The target is the large ribosomal subunit protein uL23 from Pseudomonadota. The site is a largely hydrophobic patch of helix and strand bordered by polar loops, and the binder is an antibody Fv.

Target sequence: MKQERLLQILLEPVVTEKSTYVAEAGNQAVFKVCRDATKSEIKAAVESLFSVRVLDVNVVNLKGKMKRHGRFYGRRNGSRKAYVRLSEDSRIELSVNP

Starting Fv: VH: QVQLQQSDAELVKPGASVKISCKASGYDISEYQLHWAKQKPEQGLEWIGYILSKFGAIKYNEKFKGKATLTADKSSSTAYMQLNSLTSEDSAVYFCKREPNSHWGQGTTLTVSS VL: DIQMTQSPASLSVSVGETVTITCRASENIDDLLAWYQQKQGKSPQLLVYAADNLADGVPSRFSGSGSGTQYSLKINSLQSEDFGSYYCQHTYILPWTFGGGTRLEIK

A model of the two together, with the target as the first chain:
Amino acid sequence: MKQERLLQILLEPVVTEKSTYVAEAGNQAVFKVCRDATKSEIKAAVESLFSVRVLDVNVVNLKGKMKRHGRFYGRRNGSRKAYVRLSEDSRIELSVNP
Amino acid sequence: QVQLQQSDAELVKPGASVKISCKASGYDISEYQLHWAKQKPEQGLEWIGYILSKFGAIKYNEKFKGKATLTADKSSSTAYMQLNSLTSEDSAVYFCKREPNSHWGQGTTLTVSS
Amino acid sequence: DIQMTQSPASLSVSVGETVTITCRASENIDDLLAWYQQKQGKSPQLLVYAADNLADGVPSRFSGSGSGTQYSLKINSLQSEDFGSYYCQHTYILPWTFGGGTRLEIK
């Protein structure tokens, strides 16, 4: 898989109180991913970009919130998150504000 | 064309710190793993670590934790490795390398001498 | 960490001979092994990636092979420009590690 596609699949890391907990408790990393990314594509992207082994991928699609825009209602774009479980001999270390 | 241009050779005293630069051209430095390696005379290569700054990912070889600090600056297209508390064991040639396809910088010779 | 054991440490051979350099990994690396050539005073240059893929511009007399924990670099019909040092490196999980190197000297 080419580098450009890998970067299209993984959009950004998710660093929240919940994602920090899953990183410590279950050796997982959380990413925003593109809407059409399959579990296998996400696994390949993470393994290639971070040089780690992925045991499992779980995806969650989050619907966008209903928002007012002028005098109209519209739904903001949703997001897709991937919870990526790593092998015990693999770890993704993220630095704050690198 | 991908090119990595490293900073000039350094001669420093024990206990000092040094910051070696690696300027990238021909690609977006934030989108690829940039690795660093150490080579002492008559010895092999040692992997120091990598940075993938788009995702804030950094990994160090345990041997170099506390010795090396990796950073990258997208606006200047330059990566840096800072080496702290220098001793004669840190005298070596240091390389930066972009992956995939192993594009190497030319090397930076560090000499630590009292 | 995955350890790479490279052999031999040095060779002295004549132009035209065939050379084989080996690397053994302490555990399976799924064919994620690179070979580099380094001339004295120069940076390493990629010869082979993913065990058996020649990098662009590398002469066909070079070939990589192997799987699992056992890998080899072969140089057929050695040329005078082939002298220097050779290193393997696994590129599987972090940390990446290099073999100890092989110095190839031409008689």

Numbering is sequential along each chain, with no antibody scheme applied. Binder residues carry VH or VL, and unprefixed residues are the target's. All structures and binding outcomes here are computed, not measured. Each step is compared with the baseline, meaning the best design so far.

Step 1 is VH F55→M in CDR-H2, where the phenyl ring lies against L10, E12, P13, F31 and F50. Our model estimates that the swap sharply diminishes binding. No reliable pose emerges. Methionine is hydrophobic too, but its flexible chain probably cannot replace a broad, rigid ring.

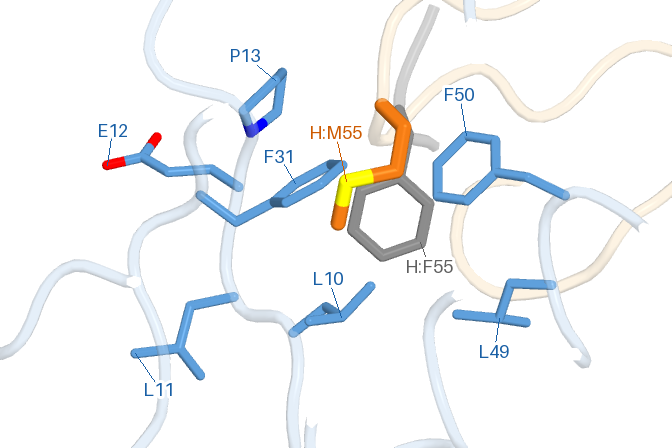
VH F55→M near target L10, P13, F31 and F50, with the old side chain gray, the new one orange and the target blue. Only one of the repeated predictions is pictured each time, with dashes for its possible hydrogen bonds; the description keeps to bonds found in a majority of the models.

Step 2 is VH G56→V/VL Y92→V. The glycine makes a backbone hydrogen bond with S95, while the CDR-L3 tyrosine rests on R53 and hydrogen-bonds to it. The pair leaves the predicted hold on the target far looser, with no dependable pose. Valine could strain a glycine turn or cover R53 poorly, and the two effects cannot be separated.

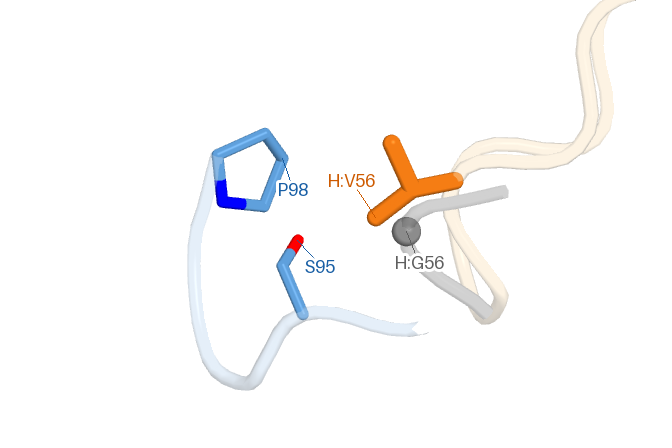
VH G56→V beside target S95 and P98.

Step 3 is VH Q33→L in CDR-H1. The glutamine touches L49 and hydrogen-bonds to both the L49 backbone and S51. When leucine is introduced, predicted binding is greatly weakened and the placement becomes uncertain. Leucine is similar in size but cannot make those bonds, which likely leaves polar target groups without partners.

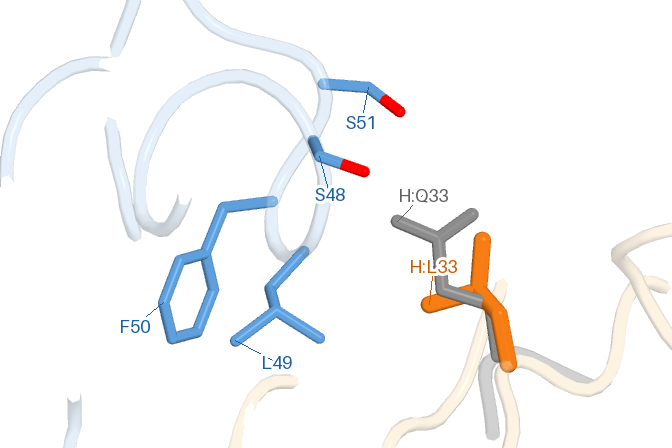
VH Q33→L laid onto the baseline pose, near target L49, F50 and S51.

Step 4 is VL I93→Y, at a CDR-L3 position nestled against R53 and D89. The model estimates a large loss of binding and finds no convincing pose. A long, rigid aromatic side chain may be hard to fit between these loops.

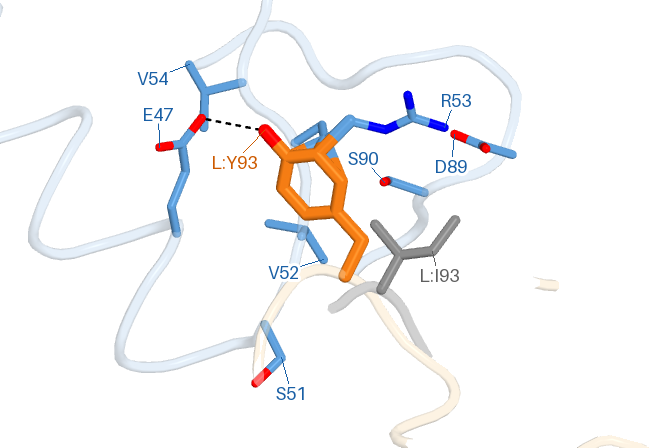
VL I93→Y among target V52, R53, D89 and S90.

Step 5 is VH S53→R in CDR-H2, where the serine only grazes P98. The modelled grip ends up much looser, without a trustworthy pose. So faint a contact does not explain that, though a large charged residue might disturb the loop.

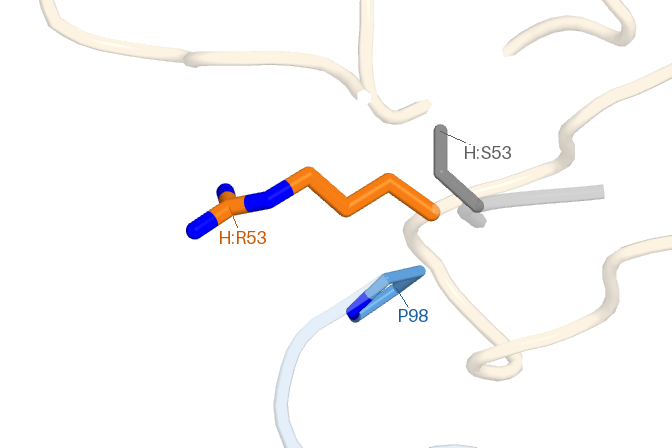
VH S53→R next to target P98.

Step 6 is VH P100→E in CDR-H3. The proline just brushes Q3. With glutamate there, predicted binding is severely weakened and the complex is poorly defined. The proline may matter more for shaping the loop than for touching the target.

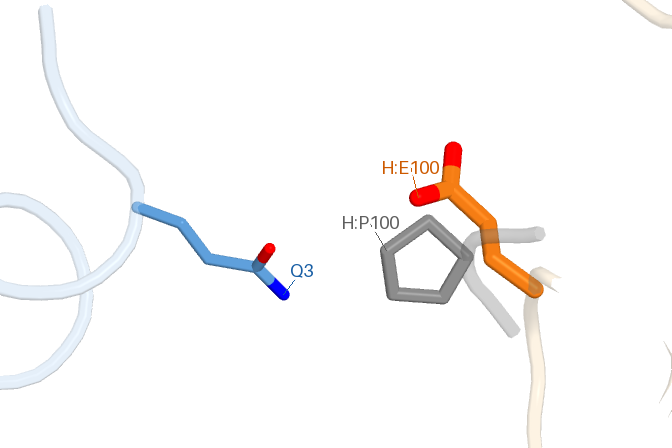
VH P100→E next to target Q3.

Step 7 is VH Y50→I, replacing a CDR-H2 tyrosine in marginal contact with F50. We estimate a steep drop in binding, and no pose is credible. A branched aliphatic group may fail to support the neighboring binder residues as the ring does.

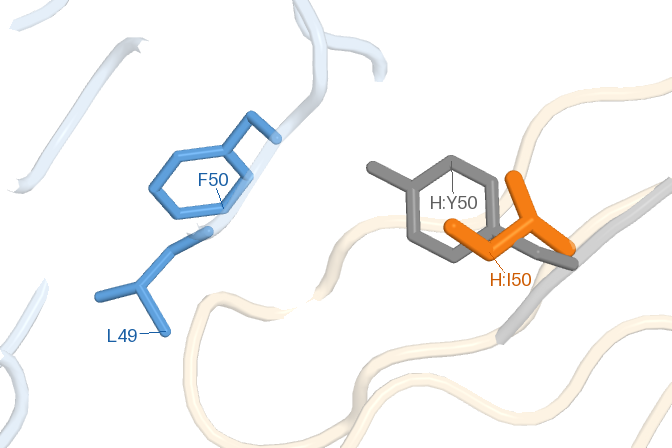
VH Y50→I laid onto the baseline pose, near target L49 and F50.

Step 8 is VL I93→R, returning to the isoleucine that leans on R53 and D89. The swap leaves the predicted hold tighter and joins the baseline. The arginine only skims D89, while VH Y50 settles against F50 and VL W96 eases off S51. A flexible cation near an aspartate is plausible chemistry, but with no salt bridge in this pose, the gain may come from repositioning.

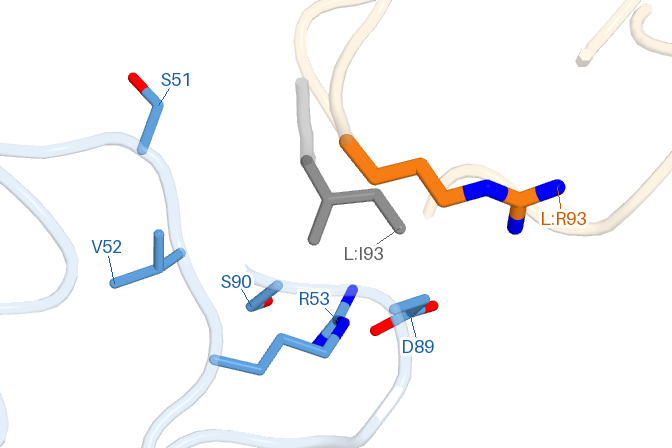
VL I93→R near target R53, D89 and S90.

Step 9 is VH L52→A/VH F55→P. The leucine covers L49 and F50, and the phenylalanine spans L10, E12, P13, F31 and F50. When both swaps enter the baseline, computed binding is drastically weakened, with no reliable pose. Both remove hydrophobic surface, and proline also restricts the backbone. This fits step 1, but does not isolate the leucine's role.

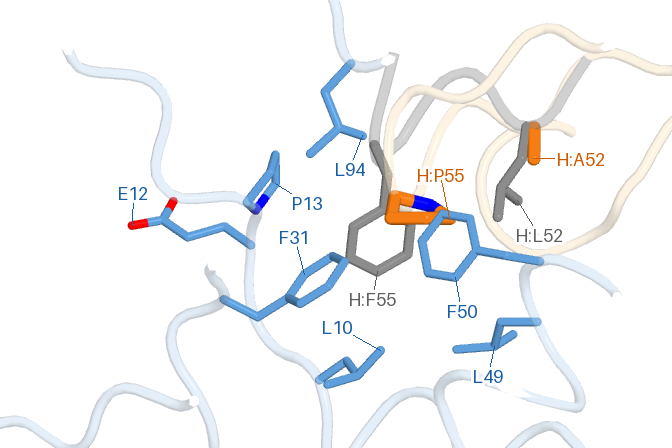
VH L52→A/VH F55→P laid onto the baseline pose, near target L10, P13, L49 and F50.

Step 10 is VL Y92→R/VL W96→Y in CDR-L3. The tyrosine lies along R53, and the tryptophan now scarcely reaches S51. The model estimates greatly diminished binding and cannot place the Fv with confidence. Arginine beside R53 could be repulsive, and the smaller ring could alter loop packing, so either swap may be responsible.

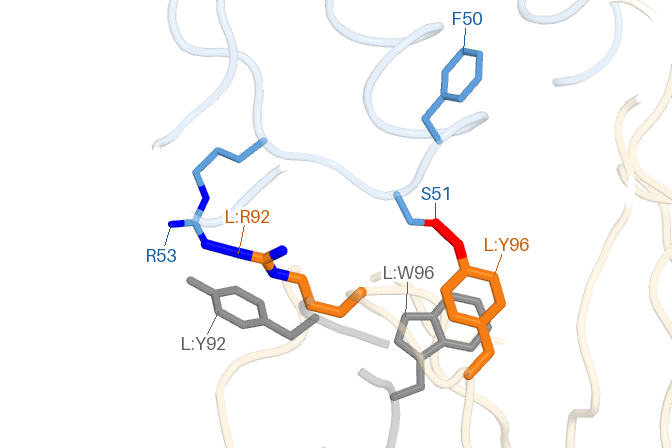
VL Y92→R/VL W96→Y near target F50, S51 and R53.

Step 11 is VL Y92→Q, changing only that tyrosine against R53. It leaves the expected hold far looser. Glutamine hardly reaches R53, and VH E31 loses a backbone hydrogen bond to Q3, although VH Y32 gains contact with L7 and VH Q33 with L49. An aromatic face probably suits the arginine best, consistent with both paired swaps that removed it.

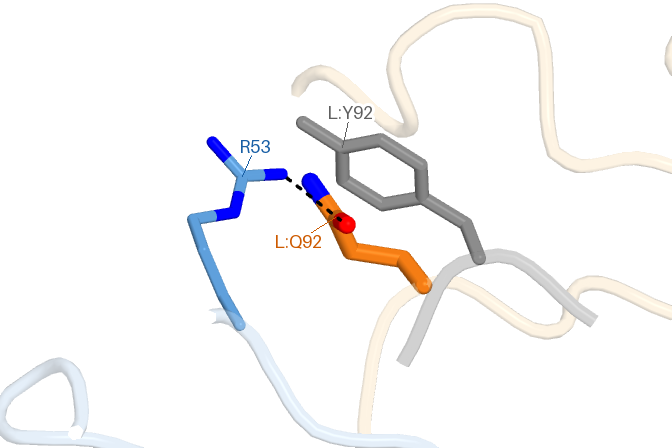
VL Y92→Q beside target R53.

Step 12 is VH K54→Y/VL L94→T. The CDR-H2 lysine sits at the fringe of L7, L11 and P13, and the CDR-L3 leucine rests on S51. With the pair introduced, predicted binding is improved, and both are carried forward. The tyrosine packs against L7, while the threonine has no persistent contact. VL R93 closes on D89 and VL W96 regains S51, but VH Y50 slips off F50. A ring plausibly suits this hydrophobic edge better than a charge, though neither swap can be credited alone.

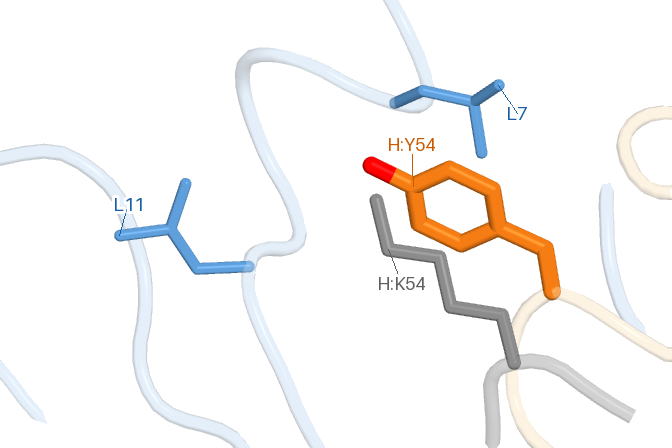
VH K54→Y near target L7 and L11.

Step 13 is VH A57→G, removing a CDR-H2 methyl group that sits on F50. Our model estimates that binding falls heavily. The glycine loses F50 and only grazes E93 and L94. It likely leaves a gap and loosens the stretch of backbone that pairs with the target.

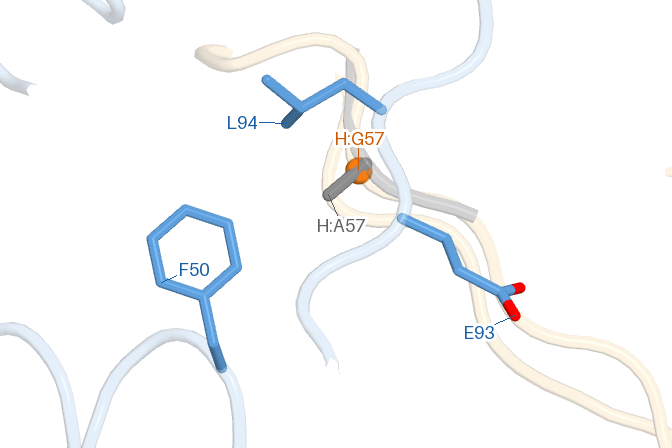
VH A57→G near target F50, E93 and L94.

Step 14 is VH N101→L, at a CDR-H3 position with no lasting target contact. The modelled hold becomes tighter, and the swap enters the baseline. Leucine makes no steady contact either, yet VH Y50 returns to F50, VL R93 forms a salt bridge with D89, and VL T94 makes a backbone hydrogen bond with S51. The effect looks indirect, perhaps through how the loops sit together.

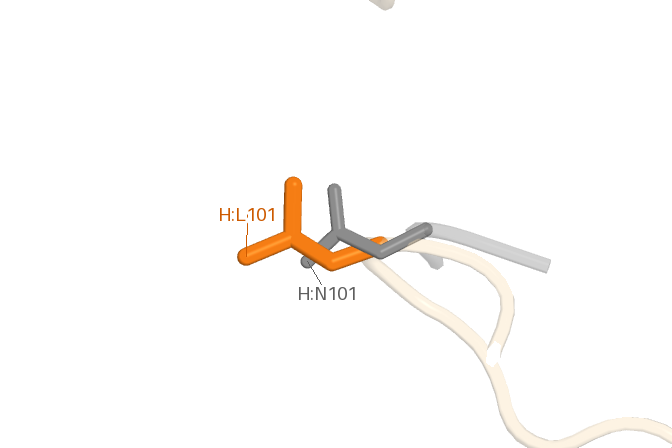
VH N101→L, with no target residue close enough to be drawn.

Step 15 is VH F55→H. The phenylalanine now contacts L7, L10, E12, P13, L49 and F50. When histidine takes its place, predicted binding is much weaker and no dependable pose remains. Histidine keeps a ring, but a smaller, polar one. Taken with methionine and proline, it suggests that this patch needs both breadth and hydrophobicity.

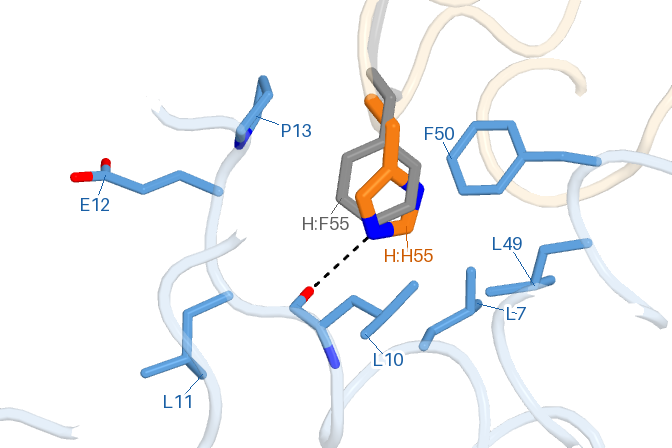
VH F55→H among target L7, L10, P13, L49 and F50.

Step 16 is VL R93→H, replacing the arginine that touches and salt-bridges D89. The model estimates essentially no change in binding, so arginine stays. Histidine fits against V52, R53 and D89, while VL Y92 loses its backbone hydrogen bond to R53. The wider packing may make up for the missing salt bridge, which appears dispensable.

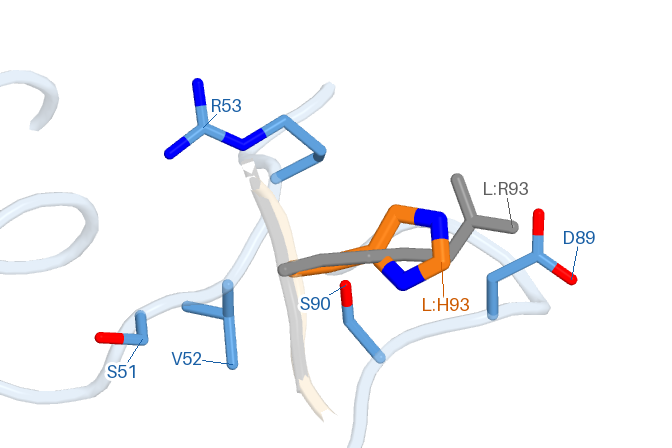
VL R93→H near target V52, R53 and D89.

Step 17 is VL R93→W, again replacing the arginine paired with D89. It leaves the predicted hold looser. Tryptophan contacts V52 and R53 but not D89, and VL Y92 again loses its bond to R53. Farther away, E93 loses its backbone bond with VH I58 and its salt bridge with VH K59. A new hydrogen bond from VH Y54 to the L11 backbone and contact between VH F55 and F31 apparently do not compensate. As with tyrosine, a large ring seems a poor fit here.

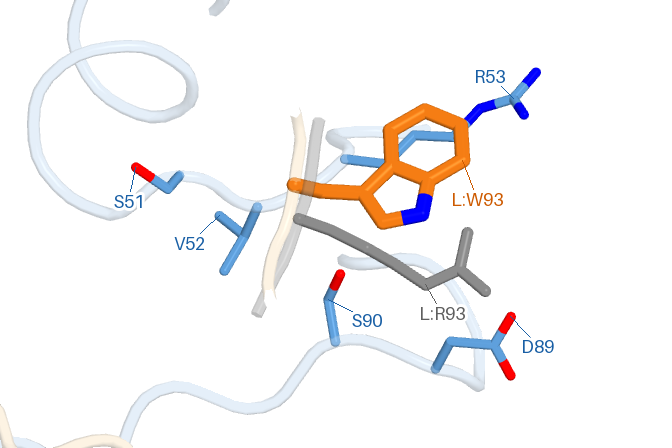
VL R93→W near target V52, R53 and D89.

Step 18 is VL L32→I in CDR-L1, where the leucine lightly brushes R53. With isoleucine introduced, computed binding is weakened. That contact fades, along with VH Y50 on F50 and the bond between VL T94 and S51. VH K59 trades its E93 salt bridge for a hydrogen bond to the R91 backbone. Branching closer to the backbone may nudge the neighboring loops and shift the pose.

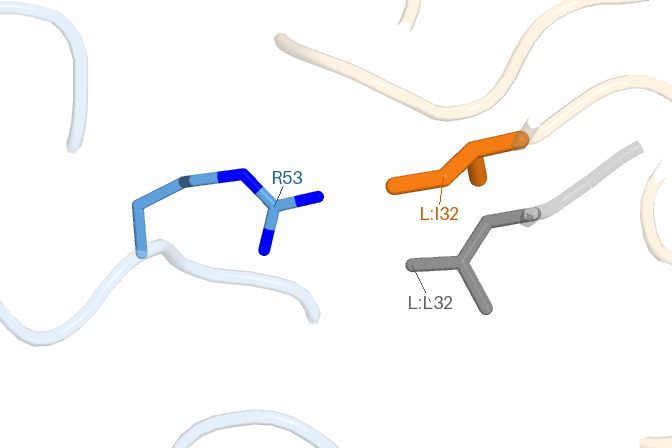
VL L32→I beside target R53.

The best design overall is the baseline from step 14, carrying VH K54→Y/VH N101→L/VL I93→R/VL L94→T. It is predicted to bind far better than the starting Fv, and its interface is modelled with confidence.

Final Fv: VH: QVQLQQSDAELVKPGASVKISCKASGYDISEYQLHWAKQKPEQGLEWIGYILSYFGAIKYNEKFKGKATLTADKSSSTAYMQLNSLTSEDSAVYFCKREPLSHWGQGTTLTVSS VL: DIQMTQSPASLSVSVGETVTITCRASENIDDLLAWYQQKQGKSPQLLVYAADNLADGVPSRFSGSGSGTQYSLKINSLQSEDFGSYYCQHTYRTPWTFGGGTRLEIK

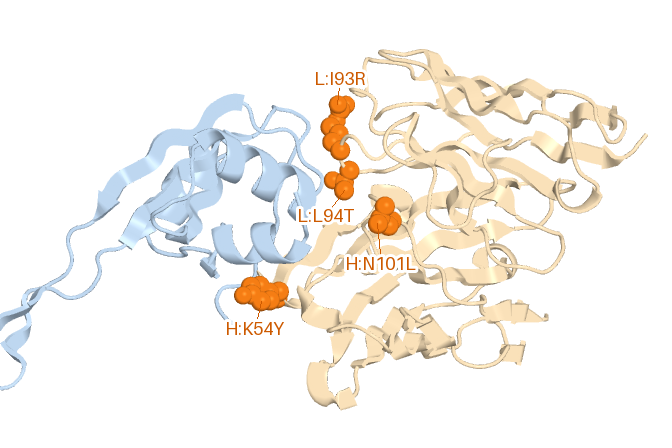
The whole final complex, with the target pale blue, the binder pale orange and the side chains that differ from the start shown as orange spheres.

For this target, the predictions favor a hydrophobic CDR-H2 over the patch formed by L7, L10, P13, L49 and F50. That means a broad nonpolar ring at VH F55, a methyl at VH A57 and an aromatic at VH Y50, with VH L52 alongside. Around that core, they favor keeping the amide of VH Q33 for the L49 backbone and S51, the backbone bonds from VH G56 and VH I58 to S95 and E93, and the VH K59 salt bridge to E93.

On the light chain, the model prefers an aromatic at VL Y92 against R53, and arginine or histidine at VL 93 near D89. VH Y54 and VL T94 are supported only as a pair, while VH L101 seems to help from outside the contact surface.

The predictions argue against shrinking the hydrophobic core or making it polar, removing the hydrogen bonds of VH Q33, and putting tyrosine or tryptophan at VL 93. A light contact is no sign that a position is free to change, since the swaps at VH S53, VH P100 and VL L32 all lower predicted binding.